A helical minibinder against a Bacillota L,D-transpeptidase catalytic domain

The starting design is a 92-residue minibinder that lays its first and third helices against a mostly helical patch on the catalytic domain of an L,D-transpeptidase from Bacillota. All structures and binding outcomes here are computed predictions, and none comes from an experiment.

Target sequence: MTIRVYKAQRALEAWRDGRCVLRAGVSLGPGAAEGRKLREGDLRTPEGGYFVCAKNASSKYYLSLGISYPNARDAREGFARGEITGEQLEAIISAEIGRRRPDWDTPLGGFVMIHGEHPGGRTGDWTAGCAALKNADMRALFEMAEIGDEVEILP

Starting design: QASPAEQRERLREALERYDDAPLELLKELQREFQRRLEEKQRQGGGSGKTPAELAQREVDEFFGEDEDSLSPAVRFLRRVLKRALVEFLRSQ

This is the structural model for those sequences.
Amino acid sequence: MTIRVYKAQRALEAWRDGRCVLRAGVSLGPGAAEGRKLREGDLRTPEGGYFVCAKNASSKYYLSLGISYPNARDAREGFARGEITGEQLEAIISAEIGRRRPDWDTPLGGFVMIHGEHPGGRTGDWTAGCAALKNADMRALFEMAEIGDEVEILP
Amino acid sequence: QASPAEQRERLREALERYDDAPLELLKELQREFQRRLEEKQRQGGGSGKTPAELAQREVDEFFGEDEDSLSPAVRFLRRVLKRALVEFLRSQ
């Protein structure tokens, strides 16, 4: 299955066997329109090719899917900016090649999720860079999603 | 001997030719290495070897044992593939 996040449209689609099986609105963070995520704390949503690397049925935001940010491109650029070490670069690229969760504790940040609603009912661009769905849509997505499913995040 | 800044510049130069196209080939190669390791384990090979020793053998079989004959970019790719194999074996 492929999950597609359209940042400008504030939309998420799930695709299976060439068919769109879910369409949902998303809430992002206040940095989403400023560009793709580059580092911890920038409140931006990543852009590019990722995969589902975690599923959590017990989240304070209902249900969550962990996204494999940073990917190899994110790490290569962060290294070129001098923000991560060569060891961190090797580890992140190796994780992508092996299709495992990357190190989320580098200066590039991590813990980018697709998840449910804020428990206090917040709306608008309330996340720190994650993609939030209405709980009914998040449940539908979570029941279909598997570790390793592709995630495409588009401007 | 090399400073961190010099090491980063050498790695950056080695990665200049690393773009999105080689990444997919690396993923395919990693899957092939994993398949070979699983096949050898079914045949009883690798008993008593560490993940690092098994991974080293696979990369040596593919790239050759003479690392000094490899370009810096290929040596980097060899390191990341070996690391991915070690992590795969540890997750078994």
């Amino acid at each position: 299955m492929t999950i597609r996040v359209y940042k400008a449209q504030r939309a998420l689609e799930a695709w299976r066997d060439g068919r769109c099986v879910l369409r949902a609105g998303v809430s992002l963070g206040p940095g989403a329109a400023e560009g793709r995520k580059l580092r911890e704390g920038d409140l931006r949503t990543p852009e590019g090719g990722y995969f589902v690397c975690a599923k959590n049925a017990s989240s304070k935001y209902y249900l969550s899917l962990g996204i494999s940010y940073p990917n190899a491109r994110d790490a290569r650029e962060g290294f070129a900016r001098g923000e991560i070490t060569g060891e961190q670069l090797e580890a992140i690229i190796s994780a992508e090649i092996g299709r495992r969760r990357p190190d989320w504790d580098t200066p590039l940040g991590g813990f980018v999720m697709i998840h449910g609603e804020h428990p206090g009912g917040r709306t608008g661009d309330w996340t720190a860079g994650c993609a939030a769905l209405k709980n009914a849509d998040m449940r539908a997505l979570f029941e279909m999603a598997e570790i390793g499913d592709e995630v495409e995040i588009l401007p | 001997q090399a400073s961190p800044a010099e090491q980063r510049e050498r790695l950056r130069e080695a990665l200049e030719r690393y773009d999105d196209a080689p990444l997919e080939l690396l993923k395919e190669l990693q899957r092939e290495f994993q398949r070979r390791l699983e096949e050898k384990q079914r045949q009883g090979g690798g008993s008593g070897k560490t993940p690092a020793e098994l991974a080293q053998r696979e990369v040596d079989e593919f790239f050759g044992e003479d690392e000094d004959s490899l370009s810096p970019a290929v040596r980097f790719l060899r390191r990341v593939l070996k690391r991915a194999l070690v992590e795969f074996l540890r997750s078994q």

On binder helix 1, R8 and L11 rest on target F79, L15 on target R76 and L89, and L23, L26 and Q30 on target I97. On binder helix 3, F76 and V80 cover target E90 and I93, while R79 and R83 form salt bridges with target E90 and E87 respectively. Every replacement is in the binder. Each trial is made on, and compared with, the reference, meaning the best design so far.

Trial 1, R79->H + E87->W, is predicted to impair binding. In the reference, binder R79 pairs with target E90 and binder E87 lies against target R100. The variant has no reliable placement, so its contacts cannot be read. Both replacements remove a charge that complements the target, but their effects cannot be separated here.

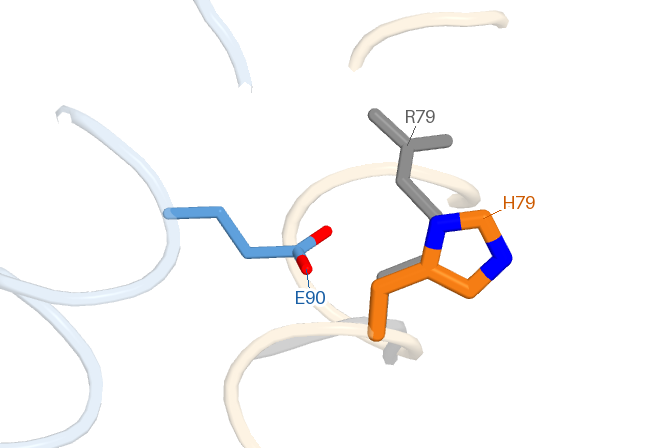
Binder R79->H beside target E90, with the old side chain in gray, the new one in orange and target residues in blue. The close-ups each come from a single predicted structure, whose polar contacts are dashed; a bond that most other predictions lack is treated as absent in the text.

In trial 2, L26->Y is predicted to impair binding severely. Binder L26 sits against target I97, and with tyrosine there the complex no longer settles into a dependable arrangement. The larger ring may be hard to accommodate in this design. The starting design remains the reference.

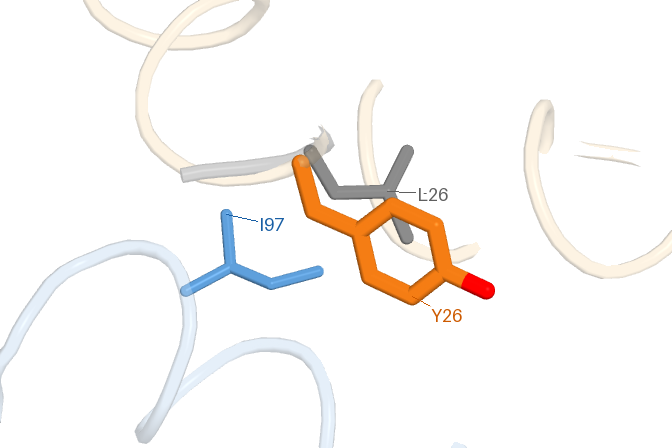
Binder L26->Y with target I97.

Trial 3 combines L23->Y + V80->E and is also predicted to impair binding severely. Binder L23 touches target A72 and I97, while V80 lies on target E90 and I93 and hydrogen bonds to S94 through the backbone. The variant's position is uncertain. A carboxylate between an isoleucine and another carboxylate is a plausible liability, though the tyrosine could also be responsible.

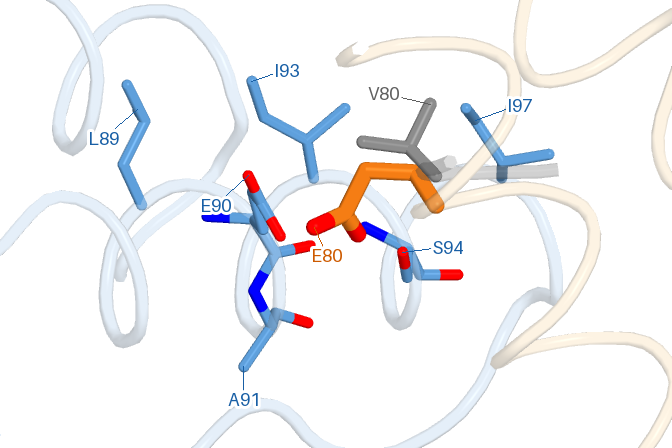
Binder V80->E, overlaid on the earlier design's pose, among target L89, E90, A91, I93, S94 and I97.

Trial 4 makes R79->H alone, which is predicted to impair binding. The arginine's salt bridge with target E90 gives way to a glancing touch. Histidine is shorter and mostly neutral, so it probably lacks both the reach and the charge for this pairing. This replacement is therefore unfavorable even without the tryptophan of trial 1.

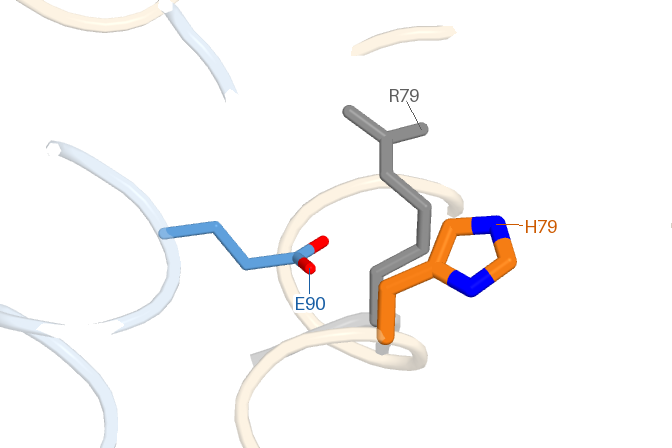
Binder R79->H next to target E90.

With P22->L + A73->L, trial 5 is predicted to improve binding. Neither position holds a consistent contact with the target before or after, so the contacts do not explain the gain. Leucine suits a helix better than proline does, and either new side chain might firm up the binder's own packing. Both replacements enter the reference.

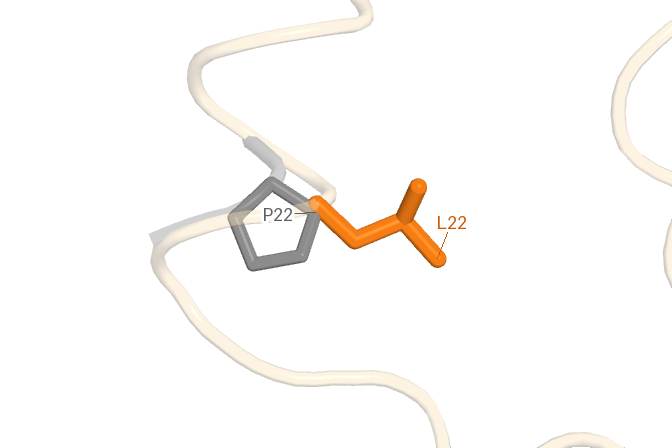
Binder P22->L, with no target residue near enough to be drawn.

Trial 6, Q30->M + V80->Q, is predicted to impair binding. Binder M30 settles onto target I97, which the glutamine only grazes in the reference. However, Q80 keeps target E90 and I93 while giving up the valine's contacts with S94 and I97. Elsewhere, binder L15 gains target L89 and binder A84 gains a backbone hydrogen bond to target S94, but binder K27, F76 and R79 each lose some packing. A longer, polar residue at 80 may disturb the seating of helix 3, although the pair does not isolate it.

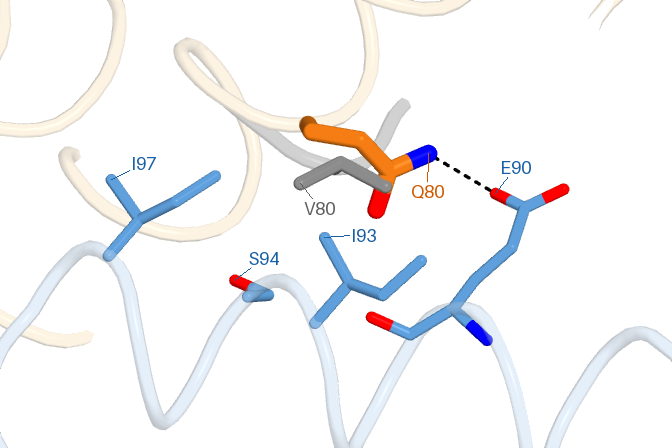
Binder V80->Q with target E90, I93, S94 and I97.

Trial 7 returns to L26->Y, which is now predicted to improve binding greatly. In this reference the leucine hardly reaches target I97, whereas the tyrosine lies across both I97 and G98. Glycine has no side chain and leaves a flat surface that can suit a ring. Further along helix 1, binder R8 gains packing on target A80 and G82 and a hydrogen bond to the A80 backbone. Binder Y18, L23 and K27 let go of target R76, A72 and E96 respectively, suggesting that the helix shifts.

The only difference from trial 2 is the presence of binder L22 and L73, so one or both presumably let the helix sit where the ring fits. Y26 is carried forward.

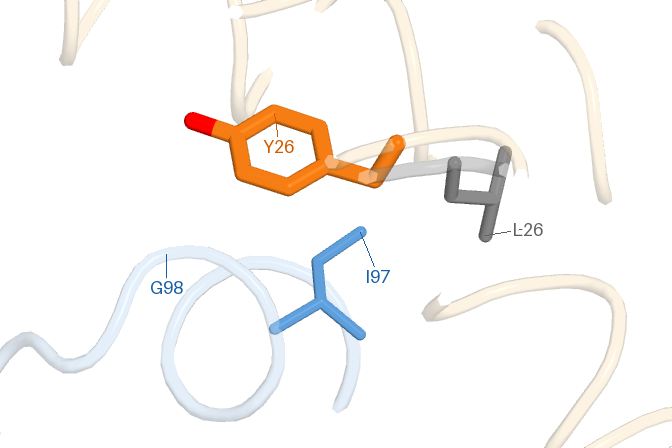
Binder L26->Y against target I97 and G98, with the old binder overlaid on the new pose.

In trial 8, L11->F + R12->A is predicted to improve binding. Binder F11 keeps the leucine's contact with target F79, now ring against ring. Binder R12 touches target R76, E77 and A80, and the alanine retains only R76, while binder L15 gains target L89. Broader aromatic packing could help, as could removing a positive charge beside target R76. Neither replacement can be credited alone, and both join the reference.

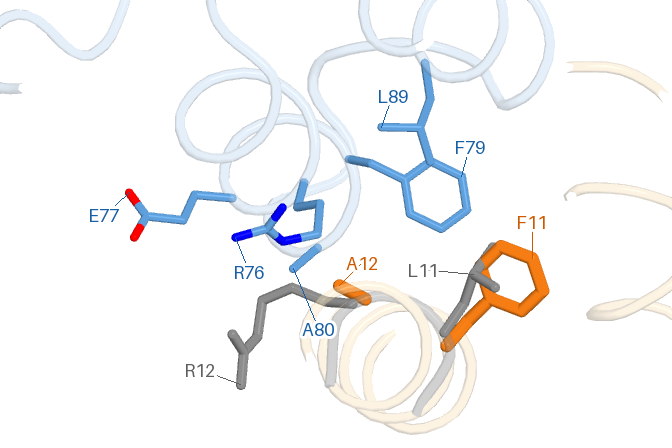
Binder L11->F + R12->A with target R76, E77, F79, A80 and L89.

For trial 9, E16->Q + F76->M is predicted to impair binding sharply. In the reference, binder E16 forms a salt bridge with target R76, and binder F76 covers target L89, E90 and I93. No trustworthy complex emerges for the variant. It gives up a charge on one helix and a rigid ring on the other, and either loss may matter.

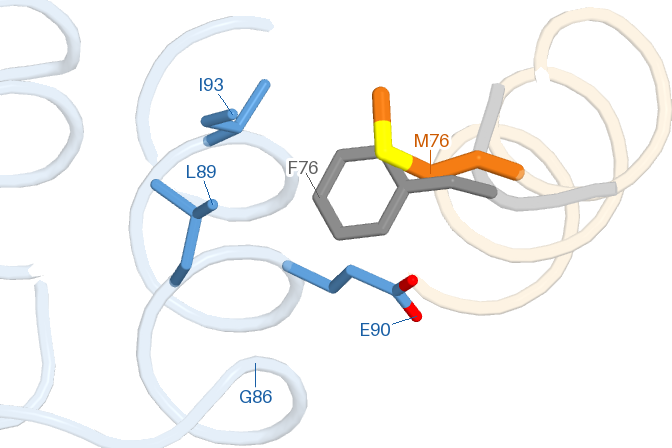
Binder F76->M with target G86, L89, E90 and I93.

Trial 10 exchanges two hydrophobic side chains, L15->F + F76->L, and is predicted to impair binding heavily. Binder L15 lies on target R76 and L89, and binder F76 shares L89 with it. After the exchange, the binder cannot be placed with confidence. The overall composition is unchanged, which suggests that the location of the bulk around target L89 matters.

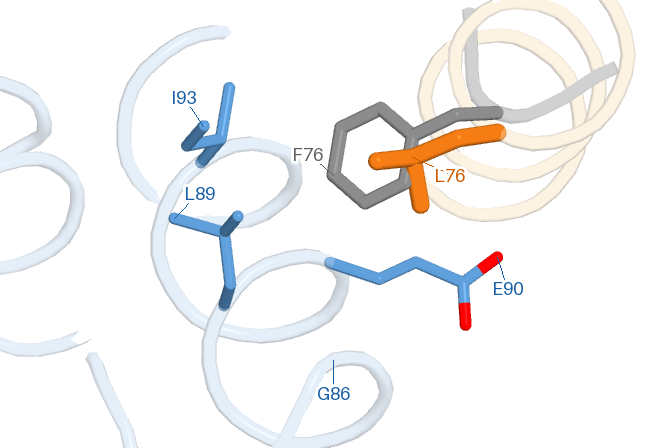
Binder F76->L with target G86, L89, E90 and I93.

D19->N + V80->Y, in trial 11, is likewise predicted to impair binding by a wide margin. Binder D19 supplies another salt bridge to target R76, and V80 fits against target E90, I93 and S94. The new contacts are unknown because the docking is unresolved. Asparagine cannot provide the charge, and tyrosine is probably too large for the valine's space.

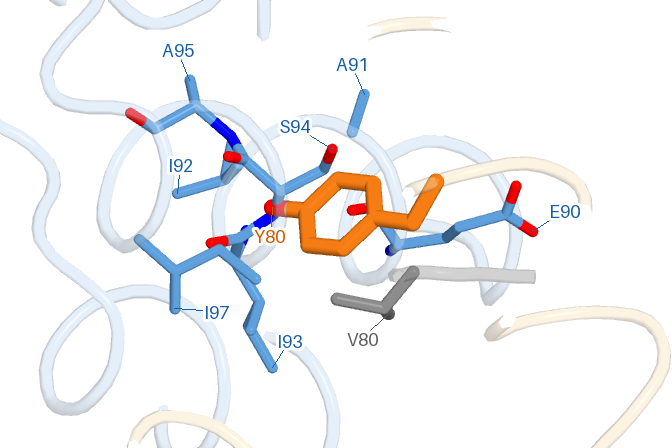
Binder V80->Y, overlaid on the earlier design's pose, with target E90, A91, I92, I93, S94, A95 and I97.

Trial 12, E16->Q + V80->L, is predicted to impair binding greatly. Binder Q16 still rests on target R76, but without a salt bridge. Binder L80 keeps target I93 and the backbone hydrogen bond to S94, yet loses packing on E90 and S94. Binder L15 also loses target R76, and binder F76 loses target I93. Even a modestly larger residue at 80 may displace its neighbors, though the missing charge could account for some or all of the decline.

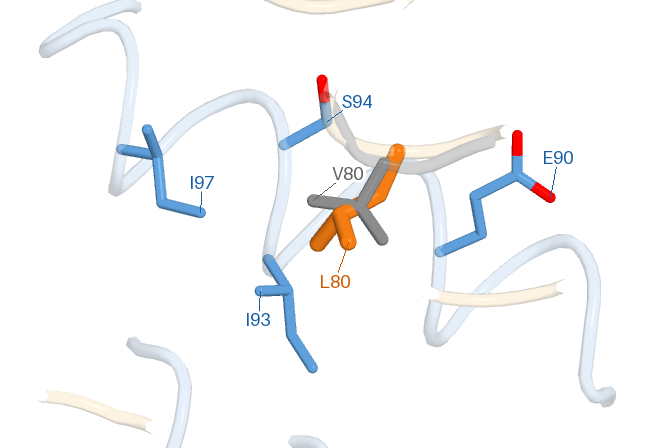
Binder V80->L with target E90, I93, S94 and I97.

In trial 13, A12->W is predicted to impair binding severely. The alanine sits against target R76, and the tryptophan variant finds no well-defined position on the target. Earlier designs accommodate a flexible arginine here, so the likely difficulty is the wide, rigid ring.

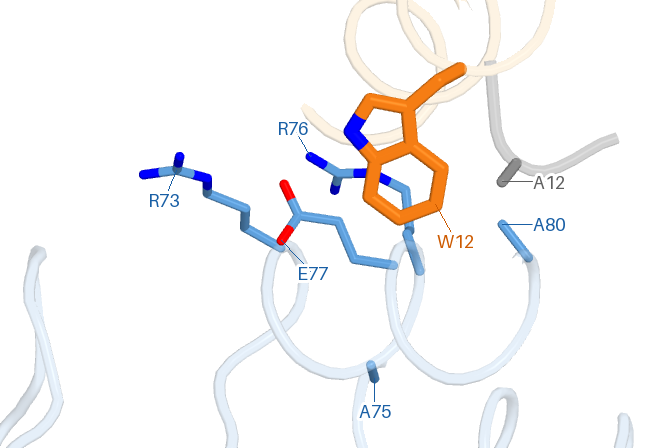
Binder A12->W, overlaid on the earlier design's pose, with target R73, A75, R76, E77 and A80.

Trial 14 makes F76->W, which is predicted to impair binding. The tryptophan touches the same target residues as the phenylalanine, L89, E90 and I93, while binder L15 loses its hold on target R76. The larger ring reaches nothing new and may nudge helix 1 out of place.

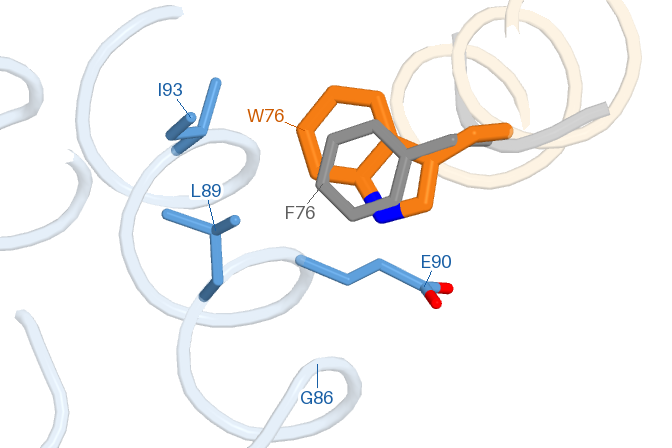
Binder F76->W with target G86, L89, E90 and I93.

With R8->L, trial 15 is predicted to impair binding greatly. In the reference, binder R8 lies along target F79, A80 and G82 and hydrogen bonds to the backbone of F79. With leucine, the binder's placement becomes uncertain. Leucine is shorter and its side chain cannot donate a hydrogen bond, so this end of helix 1 probably loses an anchor.

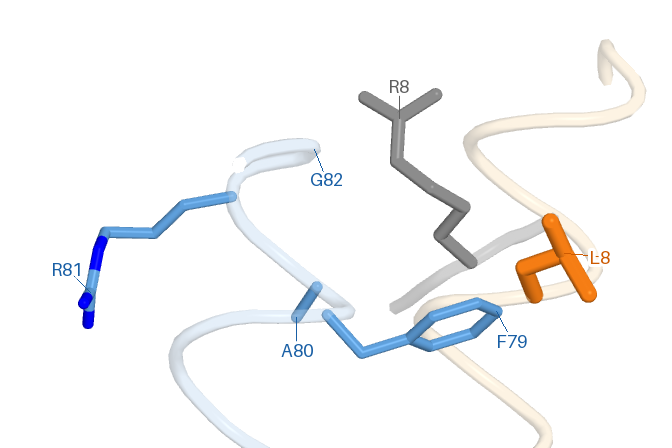
Binder R8->L, overlaid on the earlier design's pose, with target F79, A80, R81 and G82.

The best design overall is the one from trial 8, carrying L11->F + R12->A + P22->L + L26->Y + A73->L. It is predicted to bind far better than the starting design, with a confidently modelled interface in which binder L22 now also touches target I97.

Final design: QASPAEQRERFAEALERYDDALLELYKELQREFQRRLEEKQRQGGGSGKTPAELAQREVDEFFGEDEDSLSPLVRFLRRVLKRALVEFLRSQ

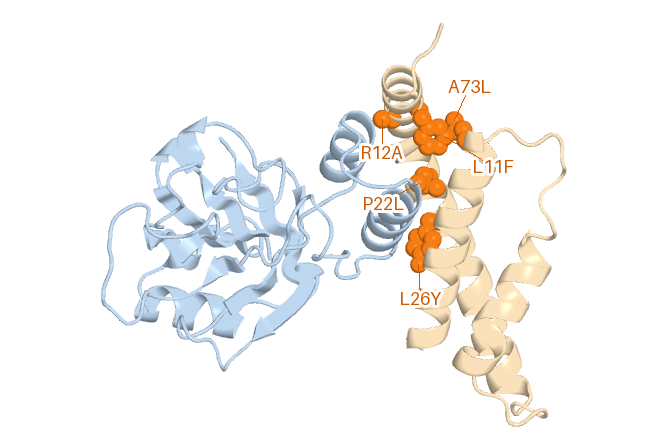
The whole final complex, with the target in pale blue, the binder in pale orange and the side chains that differ from the start as orange spheres.

On binder helix 1, the predictions favor arginine at 8 to reach the target backbone near F79, and phenylalanine at 11 together with alanine at 12. They favor leucine at 15 against target R76 and L89, with acidic residues at 16 and 19 to pair with R76, although these three positions change only in combined trials. Around target I97 and G98, they favor leucines at 22 and 23 and tyrosine at 26, but the tyrosine helps only in the design that already has L22 and L73.

On binder helix 3, the predictions favor phenylalanine at 76 over target L89 and I93, a compact valine at 80, and arginine at 79 facing target E90. Binder R83, never varied, adds salt bridges to target E87 and E90. The changes to avoid are tryptophan at binder 12 or 76, leucine at 8 and histidine at 79. Larger residues at 80 and neutral ones at 16 or 19 also look unfavorable, with the caveat that each appears only alongside another replacement.